The target is a GerMN domain-containing protein from Nitrospirota.

Target sequence: MAGIGIGYVLMSKGDDFPLSQSVIALKEAGQGKVIGEESSLTVVYRKGMELKSASVKTKKYFEPLKLAGAAVSELLSGDHIADKEGVPEGAKLLGLYYGVDRIVYVDISSELKRNFRGDTAGEFLLLKSLYDTITSNIEADDVFLLINGKEEDTLGGHCYIKYPLKKMFTQEVKFNET

Starting minibinder: SLKEKIKEILEKEKGRPVDHAFANEGSSEKEIKEVGEELKKEYSDYDLSVEYDKELDFIFVLRIKK

This is the structural model for those sequences.
Amino acid sequence: MAGIGIGYVLMSKGDDFPLSQSVIALKEAGQGKVIGEESSLTVVYRKGMELKSASVKTKKYFEPLKLAGAAVSELLSGDHIADKEGVPEGAKLLGLYYGVDRIVYVDISSELKRNFRGDTAGEFLLLKSLYDTITSNIEADDVFLLINGKEEDTLGGHCYIKYPLKKMFTQEVKFNET
Amino acid sequence: SLKEKIKEILEKEKGRPVDHAFANEGSSEKEIKEVGEELKKEYSDYDLSVEYDKELDFIFVLRIKK
Repeated sequence: MAGIGIGYVLMSKGDDFPLSQSVIALKEAGQGKVIGEESSLTVVYRKGMELKSASVKTKKYFEPLKLAGAAVSELLSGDHIADKEGVPEGAKLLGLYYGVDRIVYVDISSELKRNFRGDTAGEFLLLKSLYDTITSNIEADDVFLLINGKEEDTLGGHCYIKYPLKKMFTQEVKFNET
Repeated sequence: SLKEKIKEILEKEKGRPVDHAFANEGSSEKEIKEVGEELKKEYSDYDLSVEYDKELDFIFVLRIKK
């Protein structure tokens, strides 16, 4: 059970805690309200040196965590976006956790690291595409990446990922601004 | 077992809200539903659900205190 390490990491937060969007949605569903018949998910993907956004229509509404999970699965292995680039072959979503710290923990199979091929810009764009995909579909304060249930230092040796990803995407690292 | 995996997740969070999803490892939809009903009884001070998403083949666990 590679995902057991996720719970261990989550225990570091204190007791004060805003409710997750999935928790709020469960309470609303308990009141018997129907939330639409169709929904869309947003996938942010690499094309060349840019990140592009695609909307993929689904047959059913999804709770935010389900929507985020579907979007990451589409980014990693879906076929609705034919021109996406830089996704390591065989990478699969293993788990998605929304913690008391309002951080989404995303657990992806070892192929994301093992089959990663690229330079600093490629590693940054892959990580940002994952971050933007998750945060476009669920309200979260940050994203933490796990590989087969474990923290890793890097995917390809260029970007440090042993902390929540948002800090990497601040003004300190800007690849597409001139 | 599926039930034991979910209980481990729940107990590590003590009384805090739980919002977890993970890939199904071969459990049937019937088994997942039965586990969810058993856990609702064991955590009766909570609103708890265990849902299966067939398209993703994922199990979604939500628990909040009543």

Every structure and every effect on binding described here is predicted by computation, not measured.

## Design 1

The starting binder is our reference, the best design so far. Its E13, in the first helix, grazes target L10, and its D53, in the second strand, grazes target K66. Does E13→F/D53→V sacrifice binding strength?

Prediction: Yes, strength is sacrificed, and no reliable pose emerges. Losing an acid near a lysine may matter, but either edit could be responsible.

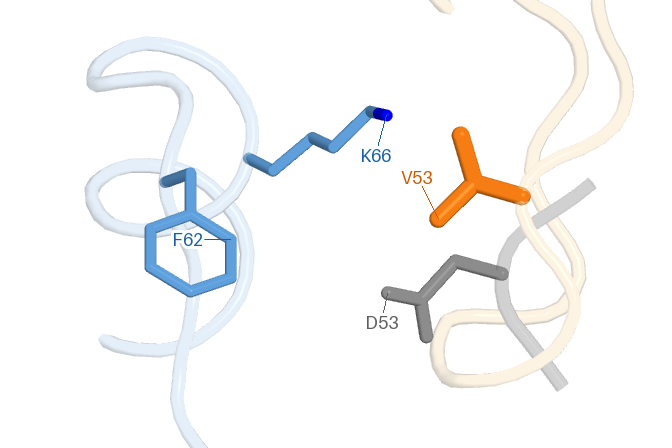
D53→V beside target F62 and K66, with the old side chain gray, the new one orange and target residues blue. Dashes in these pictures mark polar contacts in a single prediction; the description keeps to bonds found in a majority of the models.

## Design 2

Binder H20, in the first strand, rests against target Y97, while binder I64, in the third, touches target V23. In what direction, if any, would H20→P/I64→V move binding?

Prediction: Downward, with the binder's placement uncertain. The neighbors of H20 pair with a target strand through their backbones, and proline could distort that pairing, though it is not tested alone.

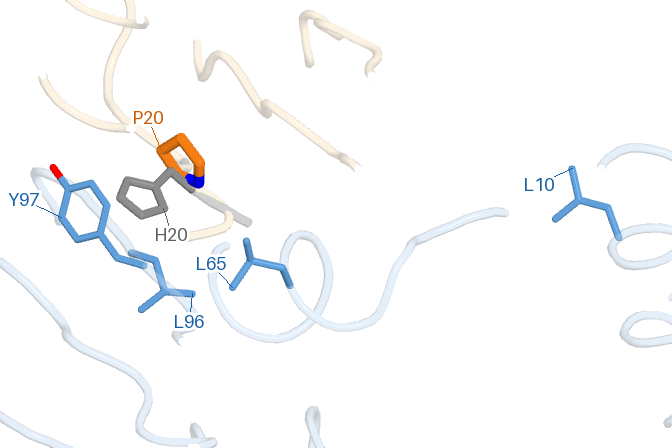
H20→P with target L10, L65, L96 and Y97.

## Design 3

Binder F60, in the third strand, lies against K66 on a target helix. Is binding preserved in the F60→Y variant?

Prediction: Yes, essentially preserved. Tyrosine keeps the K66 contact, presumably because either ring can lie along the lysine's hydrocarbon stem. Elsewhere, binder D19 loses a hydrogen bond to target S20. The reference keeps F60.

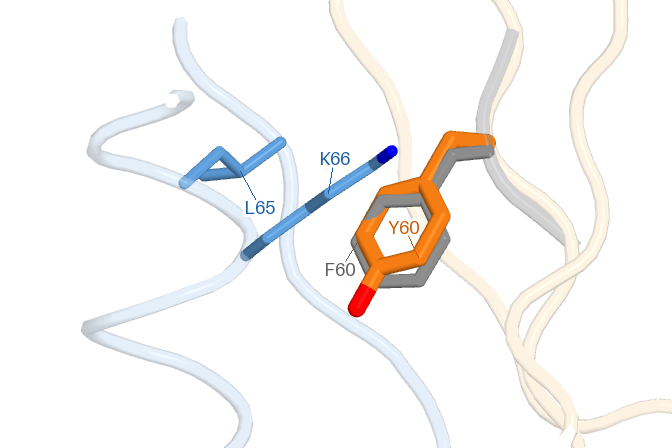
F60→Y with target L65 and K66.

## Design 4

In the binder's second strand, S49 makes no lasting target contact and D53 just reaches target K66. Does S49→N/D53→S cost binding strength?

Prediction: Yes, it does, and the complex is poorly defined. Both designs that remove D53 fare worse, which suggests its charge is useful, but each carries a second edit.

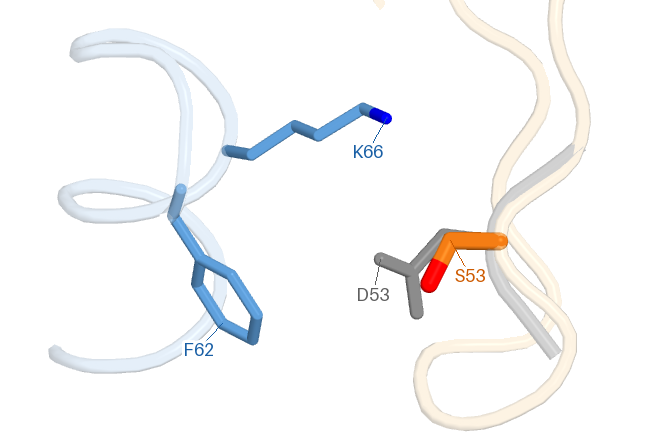
D53→S laid onto the reference pose, with target F62 and K66.

## Design 5

Binder R16, in a loop, touches target V100. Binder L62, in the third strand, sits against the target's helical V23 and L26. Which way, if at all, would R16→P/L62→Q move binding?

Prediction: Downward, without a dependable pose. Proline restricts the loop, and glutamine brings a polar amide to a hydrophobic patch. Either could hurt.

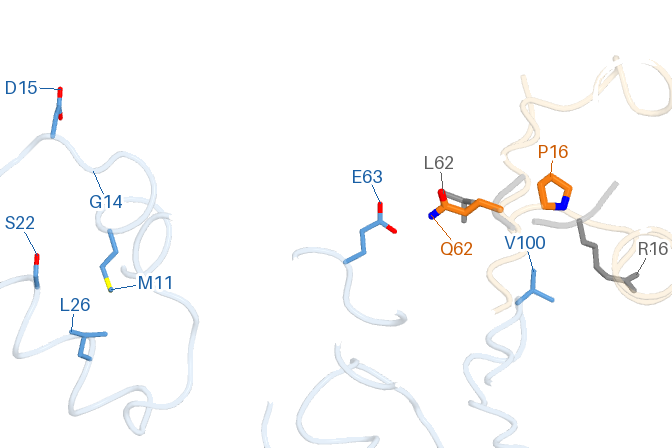
R16→P/L62→Q with target M11, G14, D15, S22, L26, E63 and V100.

## Design 6

Binder E25 lies in a loop with no steady hold on the target, whereas F58, in the third strand, covers target L93, L94 and G95. Is binding preserved with E25→D/F58→I?

Prediction: No, it's reduced, and the pose is unresolved. Isoleucine may cover this stretch less well than a flat ring, although the loop edit could contribute.

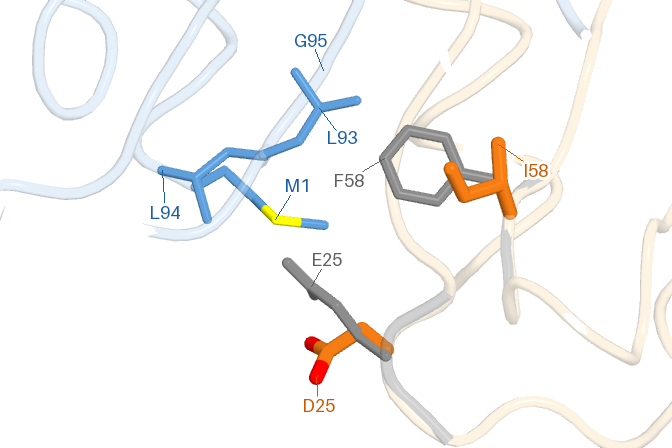
E25→D/F58→I laid onto the reference pose, with target M1, L93, L94 and G95.

## Design 7

Consider binder L62 by itself, with its contacts to target V23 and L26. Does L62→G sacrifice binding strength?

Prediction: Yes, strength is sacrificed, and the binder finds no convincing position. This single edit shows that the leucine matters, probably because it covers those two hydrophobic side chains. Glycine may also loosen the binder's strand.

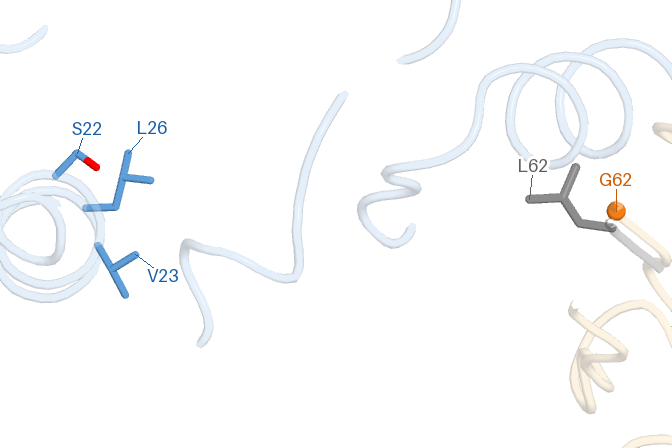
L62→G with target S22, V23 and L26.

## Design 8

Binder E13 brushes target L10, and the ring of binder F58 spans target L93 to G95. In what direction, if any, would E13→K/F58→R move binding?

Prediction: Downward, with no trustworthy pose. A charged arginine seems a poor partner for a leucine-rich surface, but the charge reversal at binder position 13 clouds the attribution.

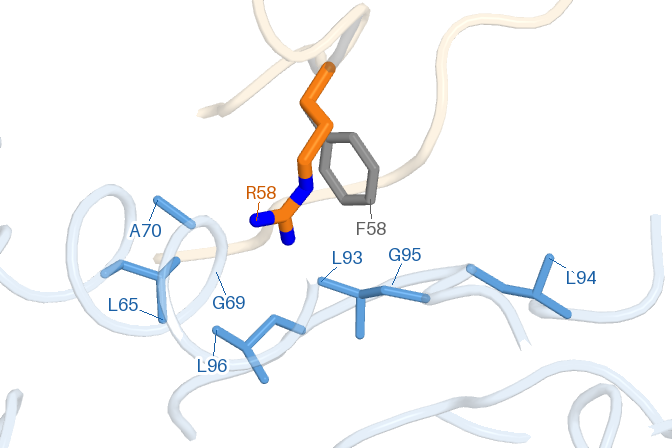
F58→R laid onto the reference pose, with target L65, G69, A70, L93, L94, G95 and L96.

## Design 9

Binder H20 meets target Y97 where the two proteins' strands pair. Does binding hold up in the H20→L variant?

Prediction: No, it's reduced, and the arrangement becomes uncertain. Leucine suits a strand, so the loss more likely reflects the side chain: histidine's flat, polar ring may fit the tyrosine in a way that neither leucine nor proline can.

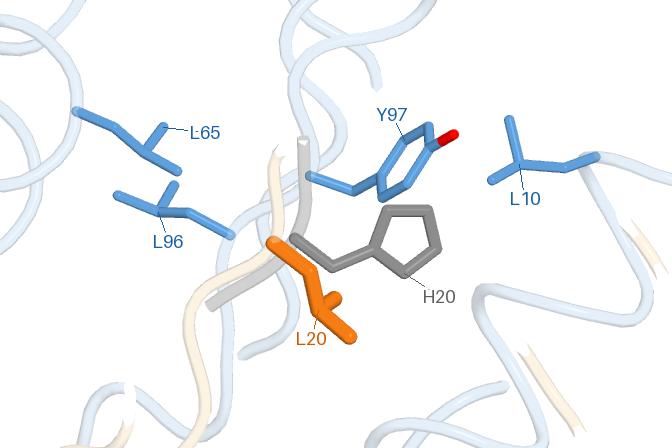
H20→L with target L10, L65, L96 and Y97.

## Design 10

Binder D19, in the first strand, hydrogen-bonds to target S20 and S22. It also leans on target Y98 and pairs with it backbone to backbone. Does D19→I give up binding strength?

Prediction: Yes, strength is lost, and no clear pose remains. Isoleucine has the backbone groups for strand pairing, but its side chain cannot accept hydrogen bonds from serine, the likely reason for the drop.

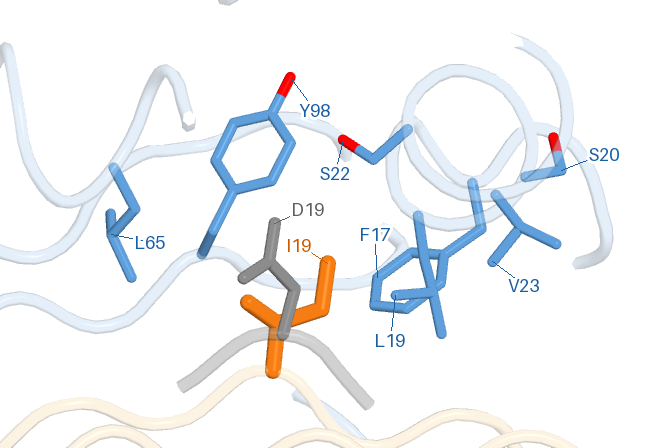
D19→I with target F17, L19, S20, S22, V23, L65 and Y98.

## Design 11

Binder E8, in the first helix, has no persistent target contact, and binder I64 touches target V23. Which way, if at all, would E8→D/I64→V move binding?

Prediction: Upward. This design becomes the reference, carrying both edits forward. Neither new residue contacts the target steadily, but the pose shifts. Binder D19 gains contact with target L65 and loses its hydrogen bond to target S20, while binder F58 leaves target G95.

These contacts do not explain the gain, and neither edit can claim it alone. Since valine is tolerated here, proline becomes the likelier culprit in design 2.

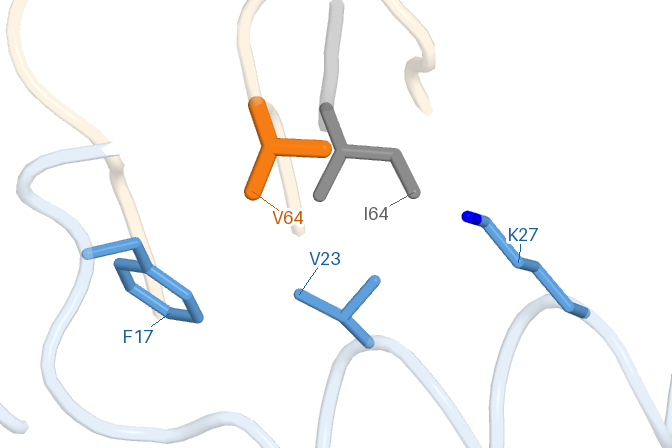
I64→V with target F17, V23 and K27.

## Design 12

In the new reference, binder F22 in the first strand skims target L94 and G95, and binder F58 rests on target L93 and L94. Is binding preserved in the F22→L/F58→Y variant?

Prediction: No, it's greatly reduced, with no credible pose. One ring is removed and the other gains a hydroxyl beside hydrophobic residues. Either change might spoil the fit along the target strand.

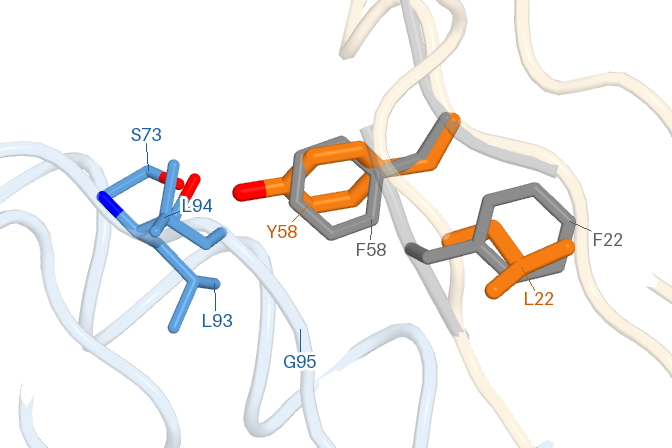
F22→L/F58→Y laid onto the reference pose, with target S73, L93, L94 and G95.

## Design 13

Binder H20 lies against target Y97. Next along the strand, binder A21 touches target L65 and forms a backbone hydrogen bond with target L96. Does H20→E/A21→H sacrifice binding strength?

Prediction: Yes, a great deal, and the pose is undetermined. Replacing H20 has already proved costly, and a bulky residue at position 21 may hold the strands apart. We cannot separate the two effects.

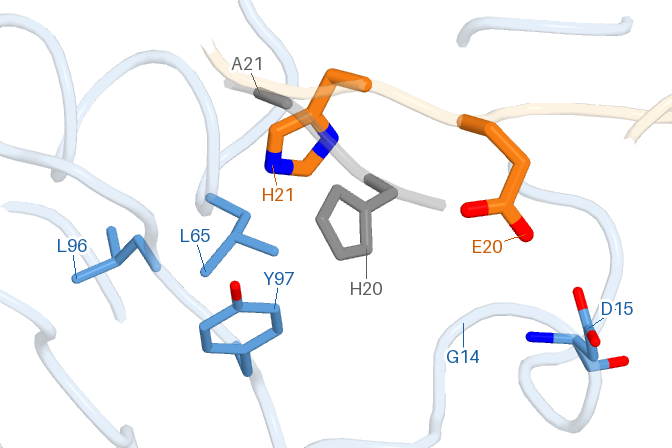
H20→E/A21→H with target G14, D15, L65, L96 and Y97.

## Design 14

Binder L56, in a loop, contacts A70 on a target helix, and binder F58 contacts target L93 and L94. In what direction, if any, would L56→K/F58→Y move binding?

Prediction: Sharply downward, with no settled placement. Both edits add polarity at hydrophobic contacts. Tyrosine at position 58 now features in two large losses, which makes it suspect, though it always has a partner edit.

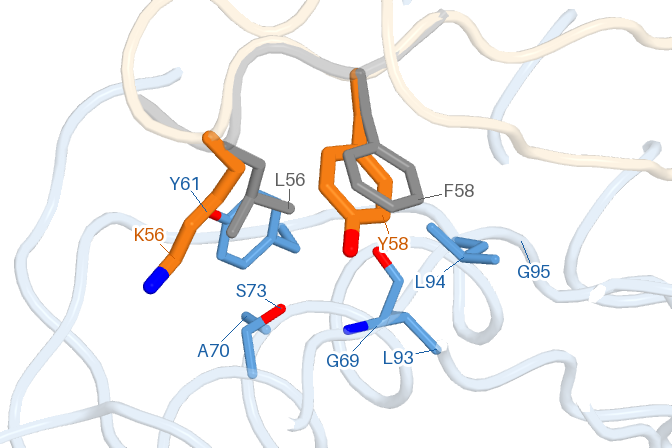
L56→K/F58→Y laid onto the reference pose, with target Y61, G69, A70, S73, L93, L94 and G95.

## Design 15

Binder A21 sits against target L65 while pairing with target L96. Binder E51, in the second strand, forms a salt bridge with target K66 but also lies near the like-charged target E63. Is binding preserved with A21→E/E51→R?

Prediction: No, it falls steeply, and the binder has no reliable position. Glutamate could bury a charge in a tight, hydrophobic spot. Arginine might suit target E63, but would trade the K66 salt bridge for repulsion. Either may account for the fall.

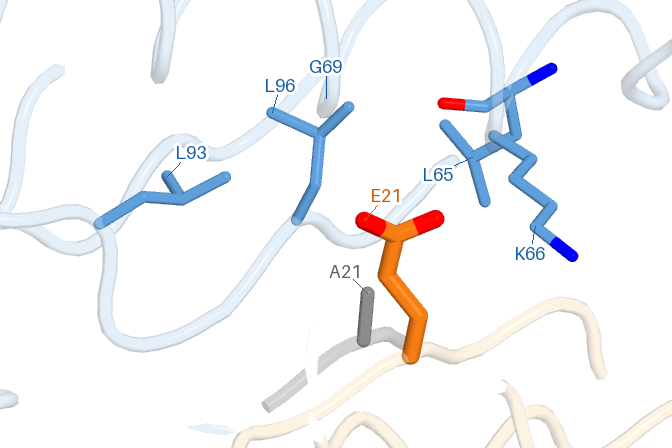
A21→E with target L65, K66, G69, L93 and L96.

## Design 16

In the current reference, binder L62 rests on target L26. Does L62→Q, on its own, sacrifice binding strength?

Prediction: Yes, strength is sacrificed. The pose shifts, and the glutamine hydrogen-bonds to target E63 instead of resting on L26. The new bond apparently fails to repay the lost packing. Together with the glycine result, this suggests the position needs hydrophobic bulk.

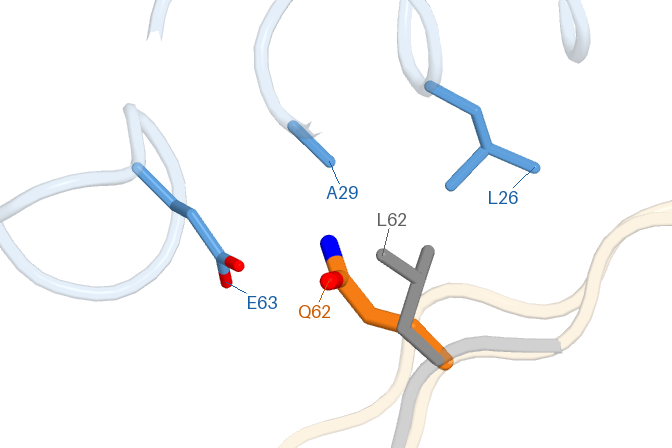
L62→Q with target L26, A29 and E63, the old binder laid onto the new pose.

## Design 17

The methyl group of binder A21 touches target L65, and its backbone hydrogen-bonds to target L96. In what direction, if any, would A21→G move binding?

Prediction: Strongly upward, and this design becomes the reference. Glycine gives up the L65 contact but keeps the backbone bond. As the pose shifts, binder R16 gains contact with target F17, binder F58 regains target G95, and binder F60 reaches target L65.

Even a methyl group may have been propping the surfaces apart. That reading also fits the large losses in the designs with histidine or glutamate here.

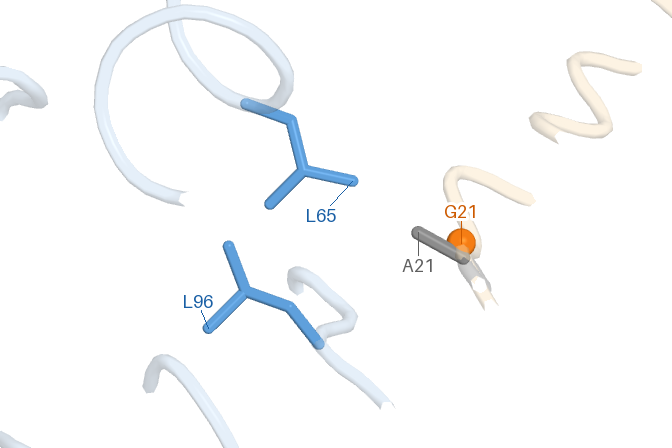
A21→G with target L65 and L96.

## What the target wants

The best design overall is design 17, which carries E8→D/A21→G/I64→V. It is predicted to bind far better than the starting binder, with a confidently modelled interface.

Final sequence: SLKEKIKDILEKEKGRPVDHGFANEGSSEKEIKEVGEELKKEYSDYDLSVEYDKELDFIFVLRVKK

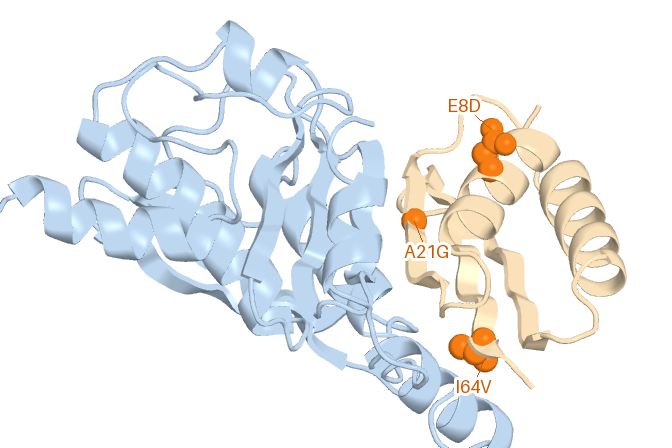
The whole final complex, with the target pale blue, the binder pale orange and the side chains that differ from the start as orange spheres.

The predictions favor a binder strand that pairs closely with the target's, joining binder D19, G21 and A23 to target Y98, L96 and L94 through backbone hydrogen bonds. Glycine at position 21 gives the clearest gain. Beside it, the models prefer histidine at 20 against target Y97, and a hydrogen-bond acceptor such as aspartate at 19 for target S22.

Around that strand, they favor hydrophobic cover. Binder L62 lies on target V23 and L26, with V64 again touching V23. Binder F60 covers target L65 and K66, and tyrosine served about equally in the starting design. Less firmly, since they were never edited alone, the results support keeping binder F58 on target L93 to G95, L56 by target G69 and A70, R16 against target Y8, F17 and V100, E51 paired with target K66, and D53, which now hydrogen-bonds to target Y61.

The predictions argue against bulk at binder position 21, a hydrophobic replacement for D19, loss of the H20 ring, and a polar or absent side chain at position 62.